# Tuning a minibinder against a Roseisolibacter DM13 protein

The target, a DM13 domain-containing protein from Roseisolibacter: MHPYSIRRSATLVLLAAVVGCAAPADAPTAPAPSATPARSASAALPLVGATMRFGRPDMNAFAQMSPSAMPHTQAGHAVDRVFPGTVVIARGQTVAFESFPVHQIAVYAPGTRPADIRVDAEHLADAETPWGTFPDVLIDDPANRLALSPISFERMTWTPDAATFDRPGRYLVICTLVFHFVPTNMYGWVEVR

The starting binder, 91 residues long: MEKVVLVLDFIFFVYIRLRKDGVSEEDALEVLQEMQKIFEKVLKEYGEADVKTVKEFLDKSKEKNGKYFSEKVLKMLDNFLKFMEEIEKNE

A model of the two together, with the target as the first chain:
């Protein structure tokens, strides 16, 4: 029984902010204490708030794989994971995505679940690779998609604009290679608080 | 260097190409599994996925599975080897 009090409370908070902040800066007699505010500004948050890795750099994980230990459709892709599976950032920050190829990374708006990602033929695009063109490899579902990386064929770091994460919520991030996303669930989450 | 993962992904690209070439799902999966087995064996023998290892892997794959490989697949095997050469050269 409080859906309307939030707006009133926000308004009251704005009024309180006006009362709390205005008085000292208006005075012509106030000295210029600029040096003190500059020291306070040194506590600003870094732009990159977290790192999320697509894939595994560690060859030892492959040495433990065998055909009998992997699903038939997932053979050889046990290293196709996202680490950590969830990262937390503040508003105004972004994430550095480290790609250990081959991957392409897409970011989806809050409210998008893995099951919402369309992988039918109309939402699959061709992949242009150094070794050929492959039809229907890349998930190309534009609904609620906020950012899309290049395809990486070598190690790279991709850092989308911080505006990508400009509202609170839980953002789905996926590898768009359909044989990474569908059979091996290669996705993770960015929580913006 | 993540060359092992590149070869594993390349094997899936071969599978996708075979299916688009009209190779049955069952036969394309058998090729996929055979290529993975070949790569695992060659990788264990050489210890790393360098150009020499990849070349032997591709040569053995053509020998074993070549009846399924169109001219387009054969060309992409050659292009993949050149890509691996480029990666190694730039290390």
């Amino acid at each position: 029984m409080h859906p309307y009090s939030i707006r009133r409370s926000a308004t009251l908070v704005l009024l309180a902010a006006v009362v709390g902040c205005a008085a000292p800066a208006d005075a012509p007699t106030a000295p210029a204490p600029s040096a003190t505010p500059a020291r306070s500004a040194s506590a600003a948050l870094p732009l990159v708030g977290a790192t999320m890795r697509f894939g595994r750099p560690d060859m030892n994980a492959f040495a433990q794989m065998s055909p009998s230990a992997m699903p038939h459709t997932q053979a050889g892709h046990a290293v196709d994971r996202v680490f950590p599976g969830t990262v937390v950032i503040a508003r105004g920050q972004t994430v550095a995505f480290e790609s250990f190829p081959v991957h392409q990374i897409a970011v989806y708006a809050p409210g998008t679940r893995p099951a919402d990602i369309r992988v039918d033929a109309e939402h699959l695009a061709d992949a242009e690779t150094p070794w050929g063109t492959f039809p229907d490899v890349l998930i190309d579902d534009p609904a609620n998609r906020l950012a899309l990386s290049p395809i990486s064929f070598e190690r790279m770091t991709w850092t989308p604009d911080a505006a990508t994460f400009d509202r609170p919520g839980r953002y789905l991030v996926i590898c768009t290679l359909v044989f990474h996303f569908v059979p091996t669930n290669m996705y993770g989450w960015v929580e913006v608080r | 260097m993540e060359k092992v993962v590149l070869v594993l992904d390349f094997i899936f690209f071969v599978y996708i190409r075979l299916r688009k070439d009209g190779v049955s799902e069952e036969d394309a999966l058998e090729v996929l599994q055979e290529m993975q087995k070949i790569f695992e064996k060659v990788l264990k023998e050489y210890g790393e996925a360098d150009v020499k290892t990849v070349k032997e892997f591709l040569d053995k794959s053509k020998e074993k599975n070549g009846k399924y490989f169109s001219e387009k697949v054969l060309k992409m095997l050659d292009n993949f080897l050149k890509f691996m050469e480029e990666i190694e050269k730039n290390e």

The binder's first helix lies along a largely hydrophobic site, running from the target's F100 past V102 and H180 to W131, F134 and F179. Its second helix meets the target's F62 and P67, and its fourth rests against W131.

Every structure and outcome here is computed, with no binding measurements behind it. Each round mutates the binder and compares it with the working design, the best so far.

## Round 1: F13->H

How does F13->H compare with the starting design in affinity?

Result: It is predicted to fall far short. The binder's F13, in helix 1, sits among the target's T129, W131, F134, V137 and F179. With histidine there, the model cannot place the binder reliably. A smaller, polar ring probably suits this greasy pocket poorly.

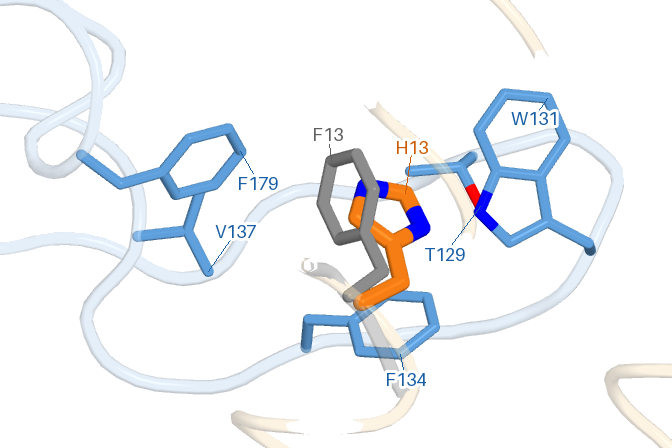
F13->H laid onto the starting pose near the target's W131, F134 and F179, with the old side chain gray, the new one orange and target residues blue. The close-ups each come from a single predicted structure, whose polar contacts are dashed; only those that persist from model to model count as bonds in the text.

## Round 2: E2->H + F13->I

Does E2->H + F13->I improve or worsen binding?

Result: It worsens predicted binding greatly, again leaving no trustworthy pose. Histidine gives up the charge that pairs the binder's E2 with the target's R155, while isoleucine keeps position 13 hydrophobic but lacks a ring. Either could be responsible.

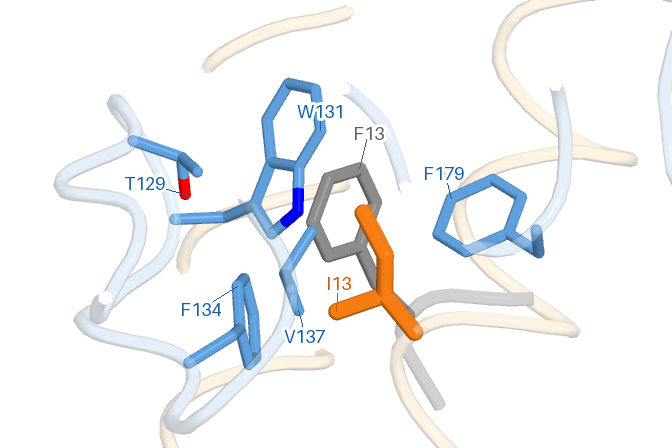
F13->I with the target's T129, W131, F134, V137 and F179.

## Round 3: D9->E

Is the D9->E variant a tighter or a looser binder?

Result: Tighter, by prediction, so it becomes the working design. Both acids hydrogen-bond to the target's H180, touch V102 and lie near the like-charged D80. Glutamate gives up a hydrogen bond to V102's backbone, but its extra length may let helix 1 settle better. The binder's L6 now reaches W131, L8 meets M65 and R17 bonds to the backbone of T133, though some packing is lost at E2, F13 and R17.

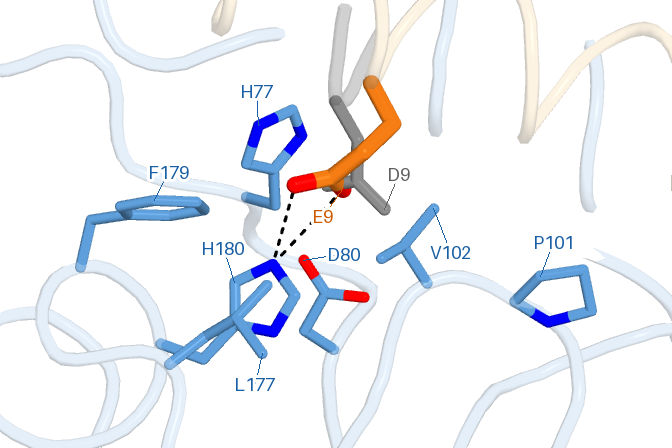
D9->E with the target's D80, V102 and H180.

## Round 4: E2->D

Would you expect E2->D to loosen the binder's hold?

Result: No, the modelled hold is about the same, and the mutation is not kept. In this pose, either acid at the start of helix 1 only grazes the target's F100 and R155, so shortening it seems to matter little.

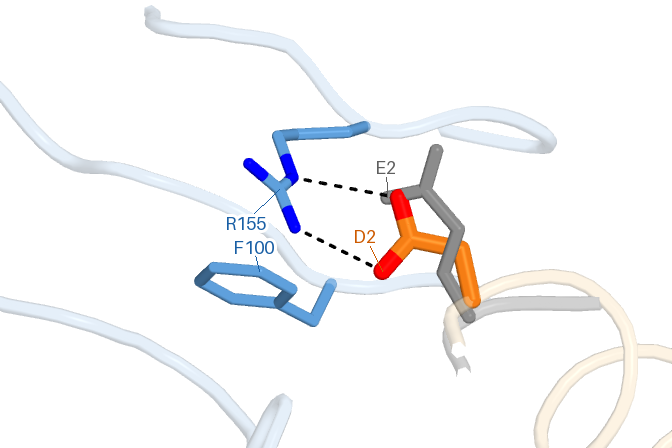
E2->D near the target's F100 and R155, with the old binder laid onto the new pose.

## Round 5: R17->M

How does R17->M measure up against the working design?

Result: Its predicted affinity is lower. Methionine lies against the target's F134 but cannot replace arginine's hydrogen bond to the T133 backbone. The binder's F13, I16 and L43 also lose packing. This edge of the hydrophobic patch appears to prefer a hydrogen-bond donor.

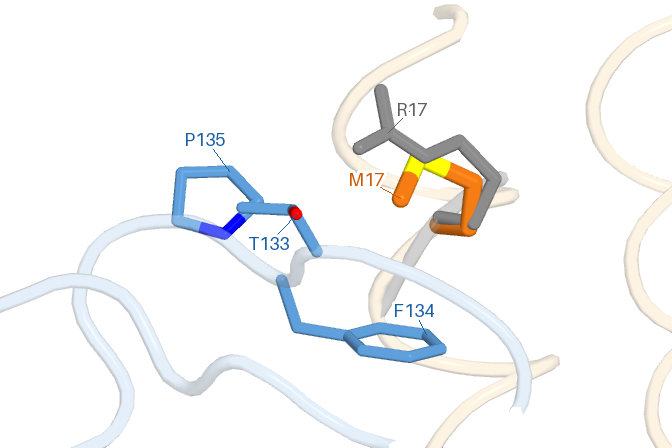
R17->M with the target's T133, F134 and P135.

## Round 6: L6->A

Does L6->A help or hurt binding?

Result: It hurts badly in the prediction. The binder's L6 leans on the target's W131, whereas alanine only brushes P101. A methyl group is probably too short to cover the tryptophan.

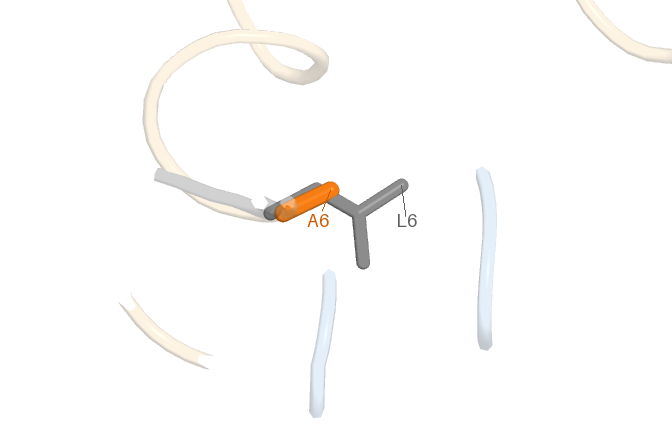
L6->A with the old binder laid onto the new pose and no target residue near enough to draw.

## Round 7: Q33->D + N90->R

Does Q33->D + N90->R make a tighter or a looser binder?

Result: A tighter one in the model, and both mutations carry forward. In helix 2, position 33 trades a hydrogen bond with the target's H72 for contact with P67. In helix 4, N90 has no lasting partner, but arginine forms a salt bridge with the target's E154. The binder's F12 also picks up the target's Y4. The charge pair is a plausible explanation, though neither mutation is tested alone.

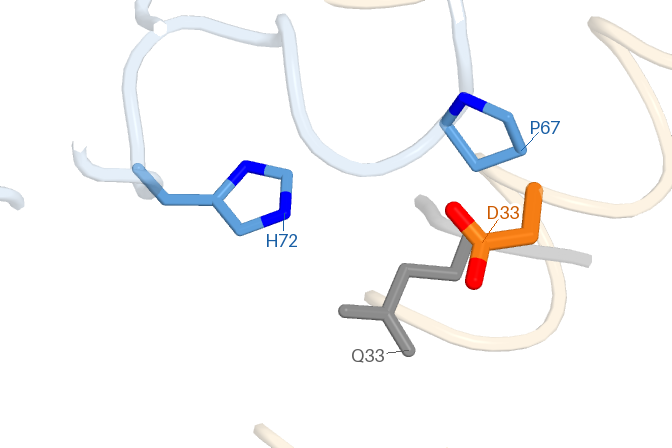
Q33->D with the target's P67 and H72.

## Round 8: L6->F + G47->I

Should L6->F + G47->I weaken the binder's grip?

Result: Yes, the predicted grip is much weaker. Phenylalanine still meets the target's W131. The binder's loop residue 47, which scarcely touches M59 as glycine, makes a backbone hydrogen bond to Q64 as isoleucine. The pose shifts, and despite new contacts elsewhere, the binder's M1 and F12 lose partners. Extra bulk at 6 or a stiffer loop could be the cause.

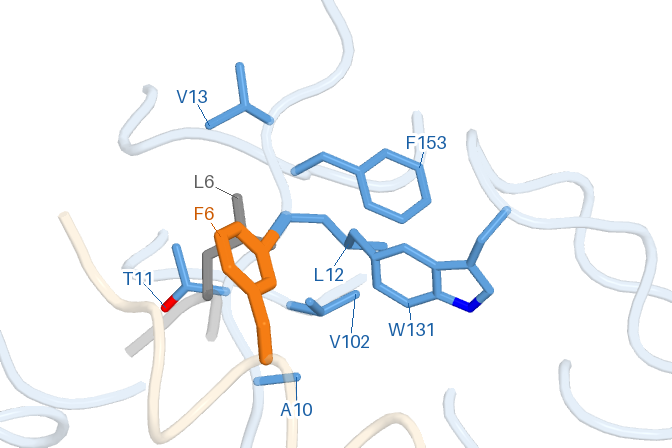
L6->F with the target's V102, W131 and F153.

## Round 9: L8->M + F13->Y

Where does L8->M + F13->Y stand relative to the working design?

Result: Far behind in predicted affinity. As the pose shifts, the binder's position 8 leaves the target's F62 and M65 for P67. Tyrosine keeps W131, F134 and F179 but loses T129. Its hydroxyl may be unwelcome in the pocket, although the methionine could equally be at fault.

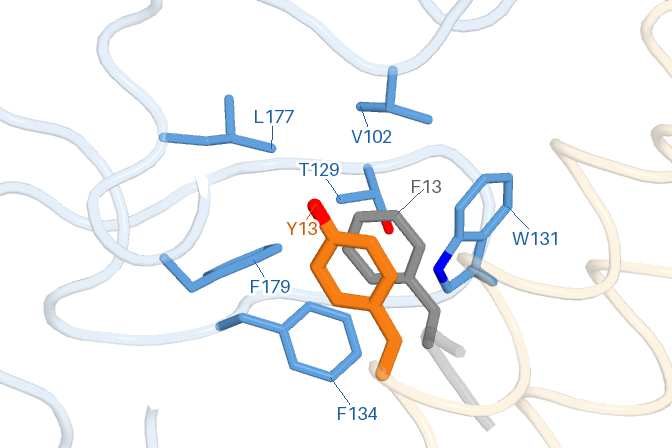
F13->Y with the target's T129, W131, F134 and F179.

## Round 10: E2->D + V5->L

Is binding better or worse with E2->D + V5->L?

Result: Better, as computed, and this is the new working design. The binder's V5 only skims the target's R56 and P101, while the longer leucine reaches F100. D2 keeps its predecessor's contact with F100 and adds P101 and a salt bridge to R155. Since E2->D is neutral in round 4, leucine is the likelier contributor, though the two may cooperate.

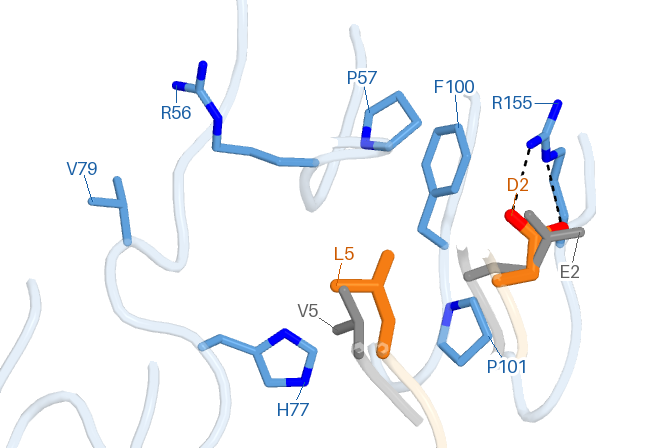
V5->L + E2->D with the target's R56, F100, P101 and R155.

## Round 11: L5->F

Does L5->F bind more tightly or more loosely?

Result: More loosely, the model predicts. The ring lies against the target's R56 and P57 instead of F100, and the binder's D2 and L6 both lose P101. Phenylalanine seems too bulky to sit where leucine does.

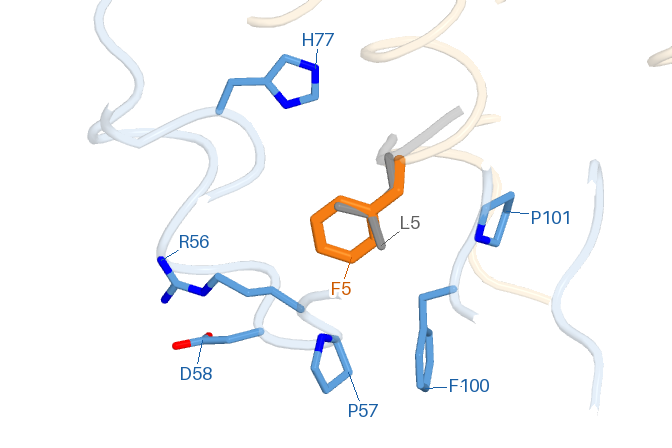
L5->F with the target's R56, P57, F100 and P101.

## Round 12: F39->W + L43->M

Would F39->W + L43->M loosen the hold?

Result: No, the predicted hold is essentially unchanged, and the working design stays. Neither aromatic residue at position 39 in helix 2 keeps steady contact with the target. Methionine drops L43's contact with the target's F62, while the binder's E40 loses F62 and L8 loses M65. This flank appears forgiving.

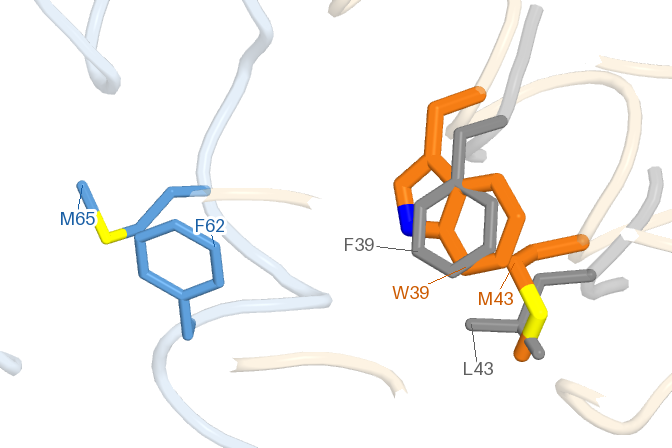
L43->M + F39->W with the target's F62 and M65.

## Round 13: V4->Y + E9->H

How does V4->Y + E9->H compare with the working design?

Result: It falls short in predicted affinity. Tyrosine gives the binder's position 4 new contacts with the target's M65 and P67. Histidine keeps V102 and the H180 hydrogen bond, adds H72 and removes the like-charge pairing with D80. However, the binder's F13 loses F179, and K37 and L43 lose their partners. Those losses may outweigh the gains, but neither mutation can be singled out.

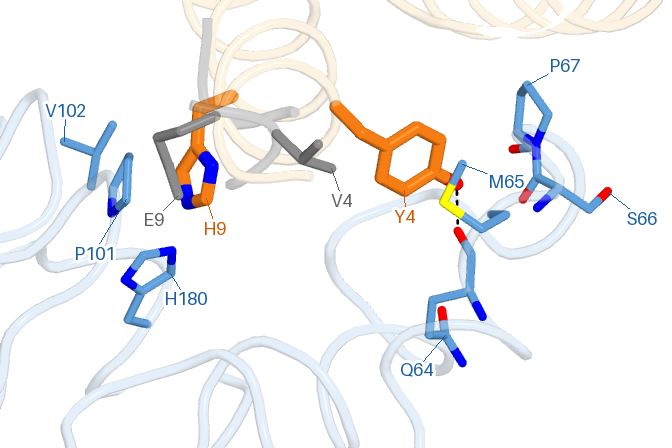
E9->H + V4->Y with the target's M65, P67, V102 and H180.

## Round 14: E9->D

Does E9->D improve or worsen binding?

Result: It worsens modelled binding. Aspartate recovers the hydrogen bond to the target's V102 backbone, but the binder's L5 loses F100 and L6 loses P101. As in round 3, the shorter acid seems to make its extra bond at the expense of nearby packing.

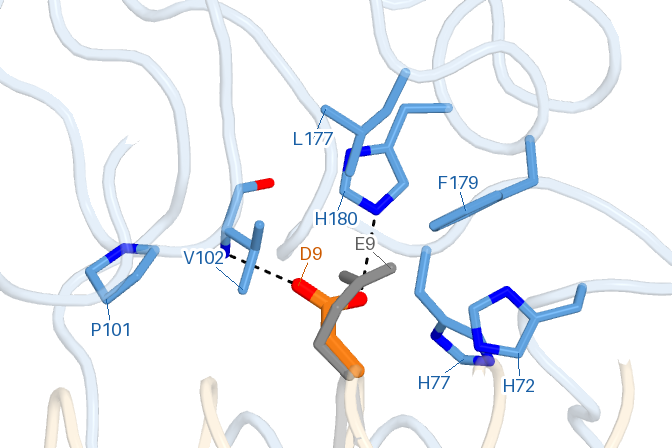
E9->D with the target's P101, V102 and H180.

## Round 15: L5->V + E9->D

Is L5->V + E9->D a tighter or a looser binder?

Result: Much looser, by prediction. Aspartate again bonds to the target's V102 backbone, while valine gives up F100 and only grazes R56, V79 and P101. The drop is larger than with E9->D alone, suggesting that leucine at 5 matters in its own right.

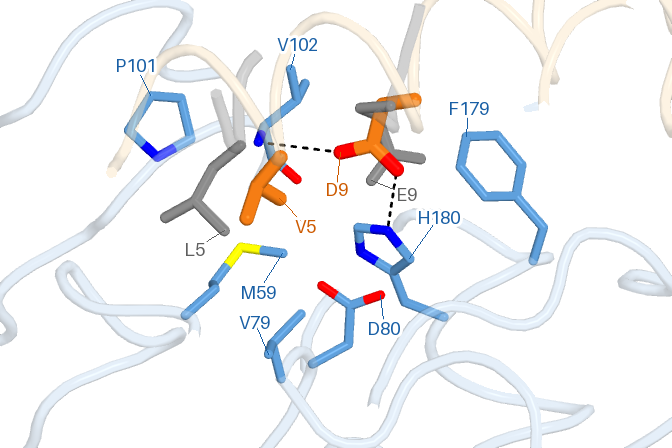
E9->D + L5->V with the target's V79, P101, V102 and H180.

## What this target wants

The best design comes from round 10 and carries E2->D + V5->L + D9->E + Q33->D + N90->R. It is predicted to bind far better than the start, with a confidently modelled interface.

Its sequence: MDKVLLVLEFIFFVYIRLRKDGVSEEDALEVLDEMQKIFEKVLKEYGEADVKTVKEFLDKSKEKNGKYFSEKVLKMLDNFLKFMEEIEKRE

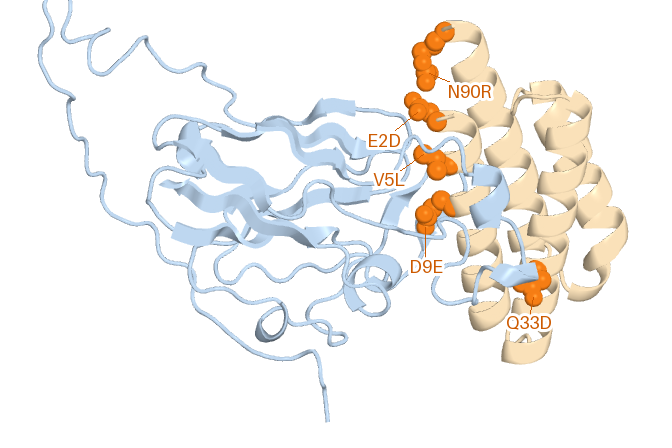
The final complex, with the target pale blue, the binder pale orange and side chains that differ from the start shown as orange spheres.

The predictions favor a hydrophobic core around the target's W131, F134 and F179. That means phenylalanine at binder position 13 and leucine at 6, supported by F10, F12, I16 and helix 4's M76, F80 and F83, which are never varied. Position 5 does best with leucine, long enough to reach the target's F100 without a ring's bulk.

Among the polar positions, the predictions favor glutamate at 9 facing the target's H180 and arginine at 17 donating to the T133 backbone. They also favor an acid at 2 near R155 and, tested only together, aspartate at 33 and arginine at 90, the latter pairing with E154.

The changes to avoid, on these predictions, are histidine at 13, alanine at 6, valine or phenylalanine at 5, aspartate at 9 and methionine at 17. Isoleucine or tyrosine at 13 and phenylalanine at 6 also look risky, though each appears only alongside another mutation.